# Fitting a minibinder to an apple O-methyltransferase dimerisation domain

The binder covers a largely hydrophobic surface, formed by several helices and a loop and edged with charged side chains. This surface belongs to a plant O-methyltransferase dimerisation domain-containing protein from Malus domestica.

Target sequence: MGSTGEAQTTPTQVSDEETNLFAMQLVNAPFLPIVLKAALELDLLEIMAKAGLGTFVSPTDLASQLPTKNPDDPVMLDRMMHLLVSYSILTYSLSMLPDDNVERLYGLGPICKFLT

Starting binder, 70 residues in three helices: SSPFARDLMMLLKMLFEGLSKVSKEEFLKVFDDFLAEFSKYEKDKEKIAQLKDRAEILAWLIDVKKAKNN

All structures and binding outcomes here are computed predictions, with no assay behind them. Each trial makes substitutions in the template, the best binder so far, and is compared with it. The template changes only where stated.

## The hydrophobic face and its edges

Q: Trial 1 makes L11I+V64N. What happens?

A: Predicted binding is reduced. Binder L11 rests on target V27, whereas I11 finds no stable partner. N64 still meets target L42 but trades P67 for a hydrogen bond to T68. The new bond may not repay the lost hydrophobic contacts.

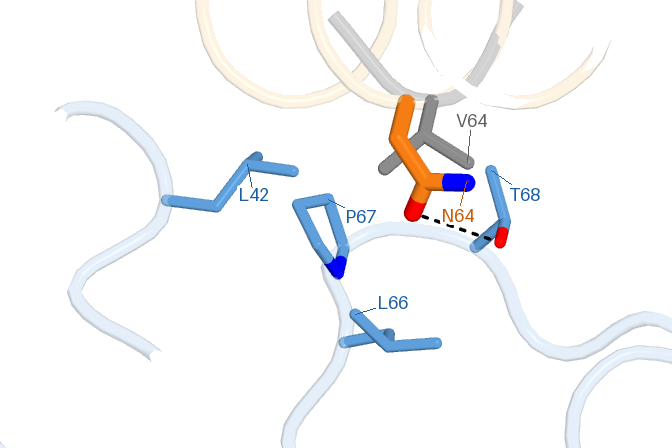
V64N beside target L42, P67 and T68, with the old side chain gray, the new one orange and target residues blue. Dashes in these pictures mark polar contacts in a single prediction; the text follows the consensus of the predictions, so the two can differ.

Q: How does L19F+R54Y fare in trial 2?

A: It is a poorer predicted binder. F19 touches target I34, as leucine does. Y54 lies against target F31 and L83 but lacks arginine's hydrogen bonds to N28 and Y87. Binder L11 and L12 also lose target V27, so the cause may be shared.

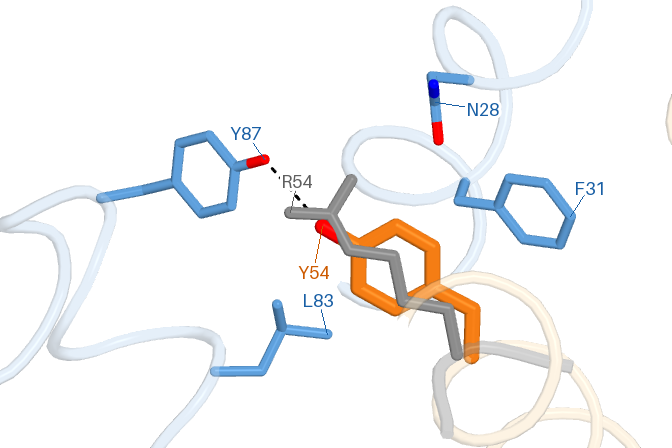
R54Y among target N28, F31, L83 and Y87.

Q: What follows from L51V+W60R in trial 3?

A: Predicted binding is greatly reduced, and the binder cannot be placed reliably. In the template, L51 touches target M24, V27 and F31, while W60 nestles among target L66, M76, L77 and M80 and hydrogen-bonds to D73. Putting a charge in that oily pocket is plausibly costly, though the shorter valine may contribute.

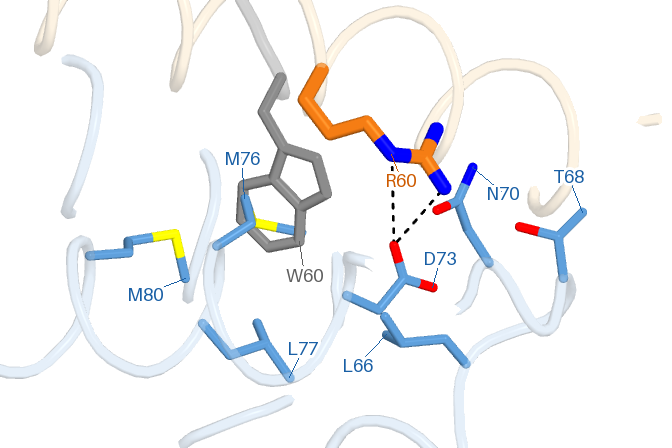
W60R near target L66, D73, M76, L77 and M80.

Q: Trial 4 tries F16M+F38L. What is the effect?

A: Predicted binding is essentially unchanged. Binder F16 only grazes target P30, and M16 makes no lasting contact. L38 keeps target M24 and adds N20, suggesting that this position needs no aromatic ring.

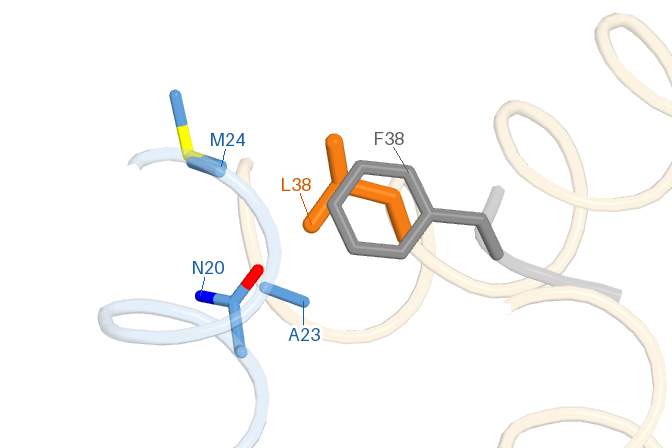
F38L beside target N20, A23 and M24.

Q: What does L15I+L58M do in trial 5?

A: The pair is expected to hurt binding. M58 keeps leucine's target partners, F31 and I34. I15 holds target P30 but exchanges V27 and F31 for I34, so side-chain shape may matter here as well as hydrophobicity.

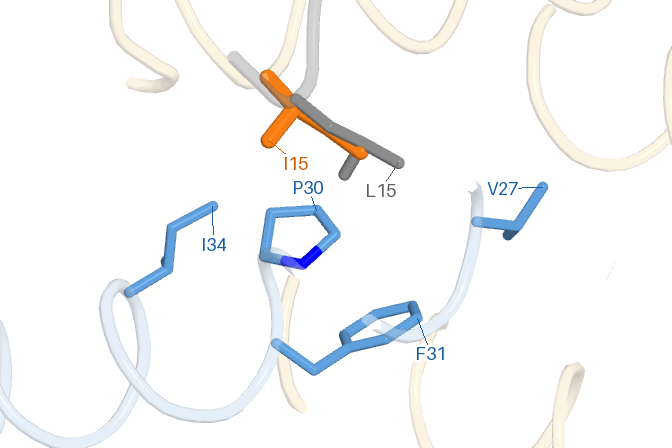
L15I among target V27, P30, F31 and I34.

## Helix 3 at the target's R79, and helix 1 alongside

Q: Trial 6 introduces L51I+D53E. How does it compare?

A: Predicted binding is improved, and this design becomes the template. I51 keeps target M24 and V27 but loses F31. E53 forms a salt bridge with target R79, just as aspartate does. The longer acid might reach more comfortably, but the contacts do not explain the gain.

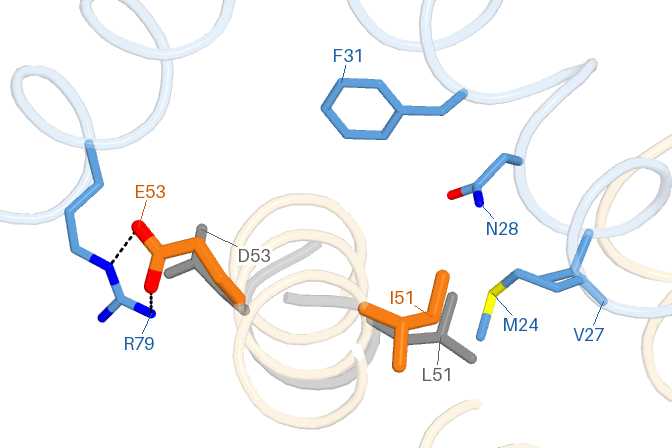
L51I and D53E with target M24, V27, F31 and R79.

Q: What comes of L15F+E56W in trial 7?

A: It underperforms in silico. F15 gains target F31 and I34 but loses V27. W56 merely brushes target M76 and R79, giving up glutamate's salt bridge to R79. The added bulk apparently cannot make up for these losses.

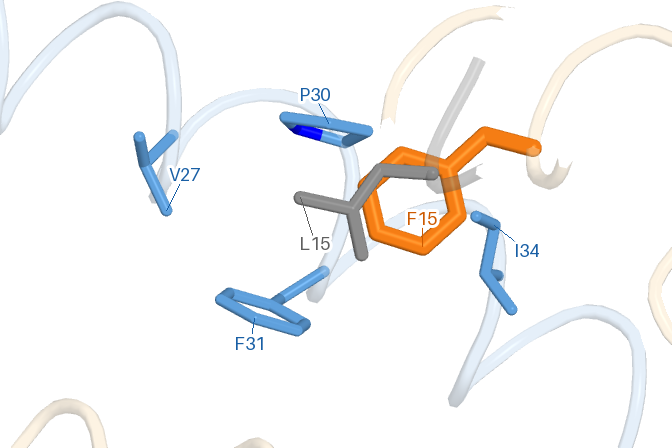
L15F among target V27, P30, F31 and I34.

Q: Trial 8 makes E53R+R54L. What is the outcome?

A: The pair is predicted to impair binding severely. R53 still reaches target R79, including through a backbone hydrogen bond, but like charges now replace a salt bridge. L54 keeps target F31 and L83 without the hydrogen bonds to N28 and Y87. Charge repulsion is a plausible cause, though it is not tested alone.

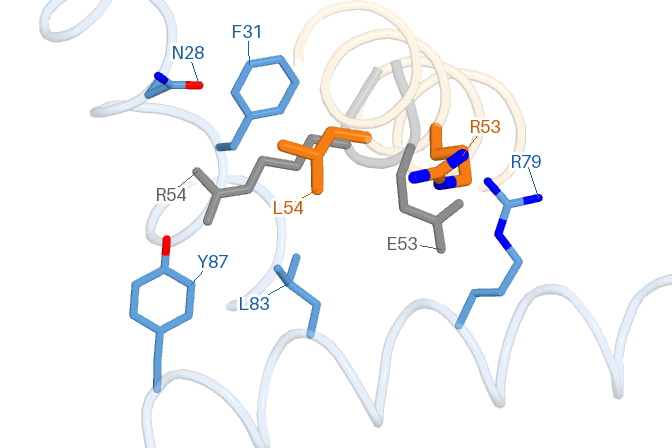
E53R and R54L with target N28, F31, R79, L83 and Y87.

Q: How does E53A+I57S perform in trial 9?

A: It is a far poorer predicted binder. A53 cannot form the salt bridge to target R79. Binder I57 sits against target R79, M80 and L83, whereas the small, polar serine only skims M76 and R79. Charge pairing and hydrophobic burial are lost together, and both probably count.

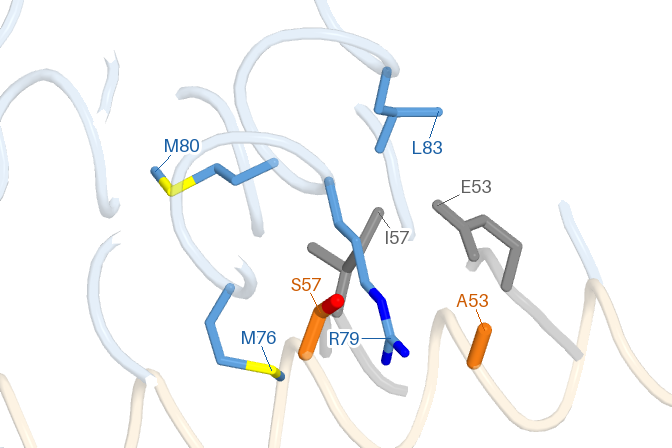
E53A and I57S near target M76, R79, M80 and L83.

Q: What about F4L+E53S in trial 10?

A: Predicted binding is reduced. L4 loses phenylalanine's contact with target A23. S53 hydrogen-bonds to target R79, but a neutral hydroxyl may be a weak stand-in for an acid.

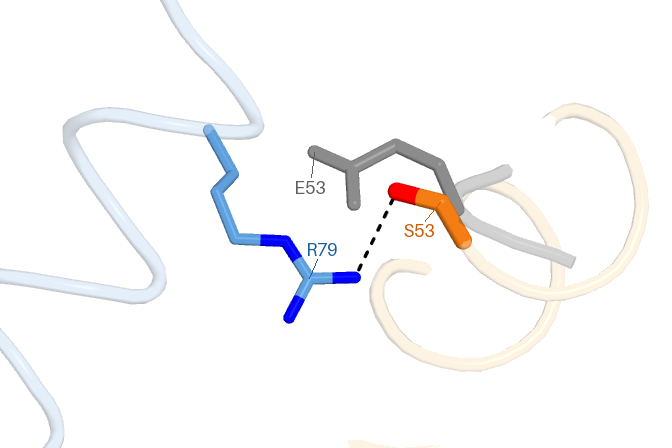
E53S beside target R79.

## Helix 1 and the polar contacts of helices 2 and 3

Q: Trial 11 tries L8Y+Y41K. What happens?

A: Predicted binding stays about level. Position 8 moves from target A23 to L26, where the tyrosine hydrogen-bonds to the backbone. K41 gives up Y41's contacts with target D16 and N20. Gain and loss may cancel, or both may be minor.

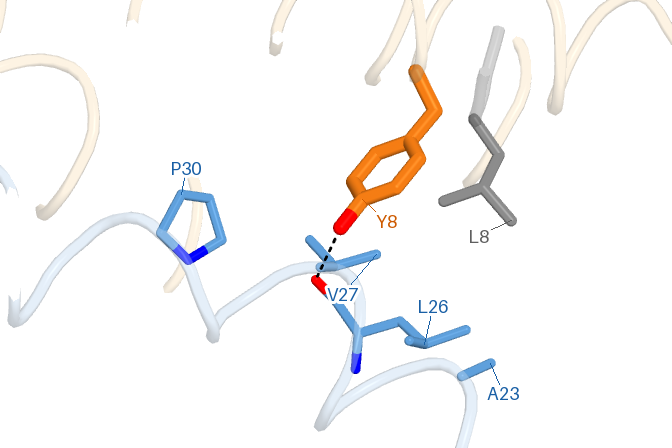
L8Y near target A23, L26, V27 and P30.

Q: What does E53D+R54N do in trial 12?

A: It is expected to hurt binding. D53, the starting residue, keeps the salt bridge to target R79. The short N54 retains only target F31, losing L83 and the hydrogen bonds to N28 and Y87. Reduced reach at either position could be responsible.

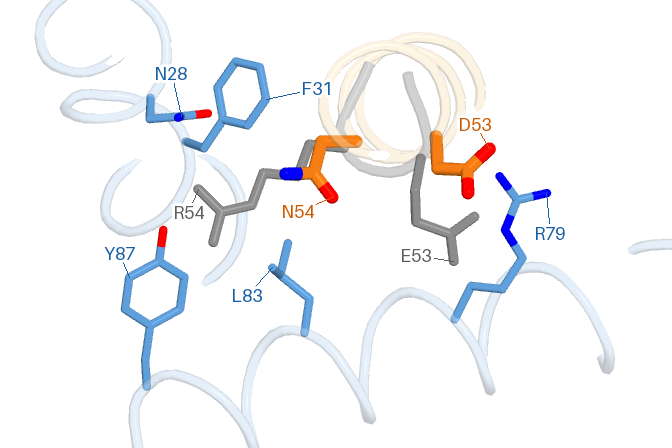
E53D and R54N with target N28, F31, R79, L83 and Y87.

Q: Trial 13 introduces L15W+F16W. How does it fare?

A: This design underperforms in silico. W15 keeps target P30 and swaps V27 for P33 and I34. Position 16 leaves target P30 for K37, A38, E41 and L42, while binder L8, L11 and L12 lose contacts. The two large rings seem to displace helix 1.

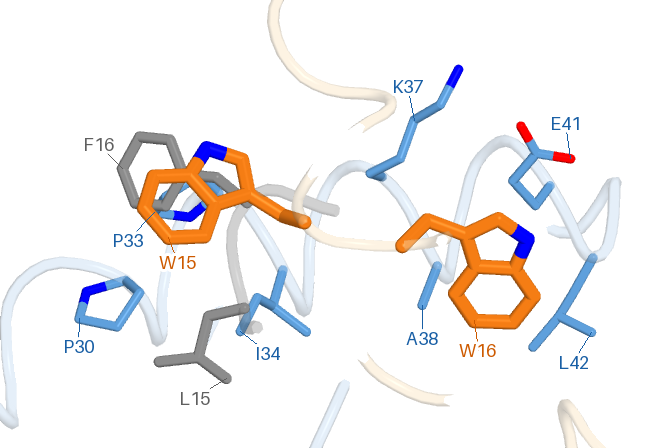
L15W and F16W near target P30, I34, K37 and E41, with the old binder laid onto the new pose.

Q: What follows from D7Y+E56D in trial 14?

A: Predicted binding is greatly improved, and both substitutions enter the template. Binder D7 has no stable partner, whereas Y7 lies against target V27. Binder L11 gains target P30 and I34, and binder M14 also reaches I34, although L8 and L12 lose contacts. D56 preserves the salt bridge to target R79. A better seating of helix 1 may explain the gain, but neither substitution is tested alone.

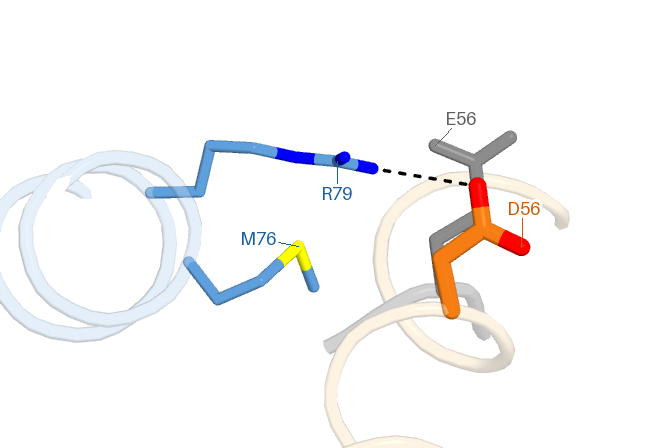
E56D beside target M76 and R79.

## The patch from the target's A23 to A38

Q: Trial 15 makes I51M+R54M. What is the effect?

A: Predicted binding is about the same. Position 51 shifts from target M24 to N28. M54 keeps target N28 and F31 but loses L83 and the hydrogen bond to Y87. That bond therefore seems dispensable here, perhaps because methionine retains a long, flexible chain.

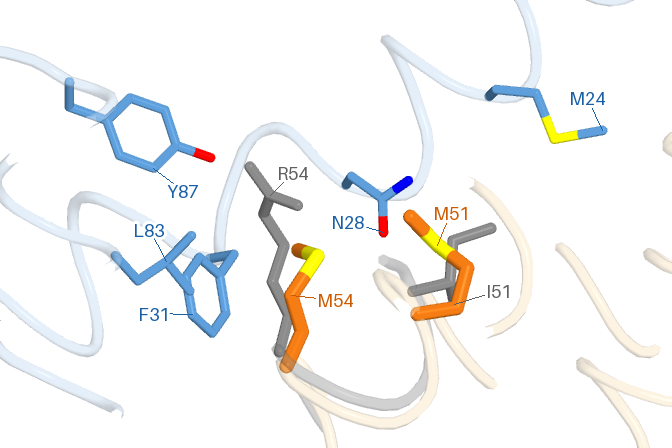
I51M and R54M with target M24, N28, F31, L83 and Y87.

Q: How does F4M+L19F compare in trial 16?

A: Predicted binding is effectively unchanged. M4 covers target A23, L26 and V27, as phenylalanine does. F19 keeps target I34 and adds A38. Both positions appear to accept another sizeable hydrophobic residue.

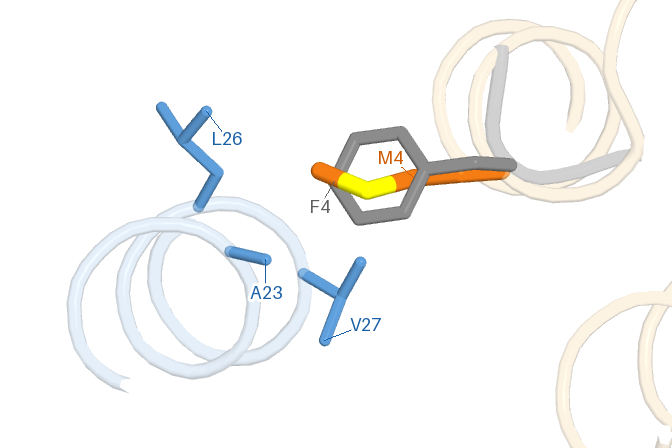
F4M against target A23, L26 and V27.

## The whole interface

The best design comes from trial 14 and carries D7Y+L51I+D53E+E56D. It is a far better predicted binder than the start, with a confidently modelled interface.

Final binder: SSPFARYLMMLLKMLFEGLSKVSKEEFLKVFDDFLAEFSKYEKDKEKIAQIKERADILAWLIDVKKAKNN

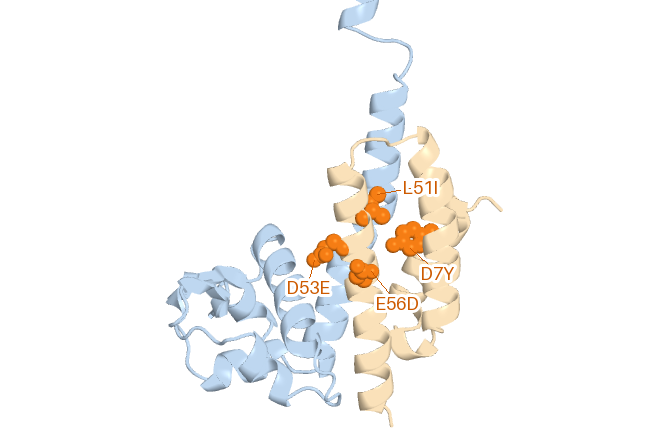
The final complex, with the target pale blue, the binder pale orange and the side chains that differ from the start as orange spheres.

The predictions favor a broad hydrophobic face, though paired substitutions leave individual contributions uncertain. On helix 3, binder W60 fills the pocket at target M76, L77 and M80, while binder I57, L58, L61 and V64 cover the surface from target F31 to L42 and on to L83. On helix 1, they favor tyrosine at 7 and leucines at 11 and 15, spanning target V27 to I34. Binder positions 4, 19, 38 and 51 tolerate some hydrophobic alternatives.

At target R79, the predictions favor two binder acids, best as E53 with D56. Position 54 appears to suit a long, flexible side chain such as arginine or methionine. They argue against removing or reversing either negative charge, placing polar or charged residues at 57, 60 or 64, and putting β-branched or aromatic side chains at 15.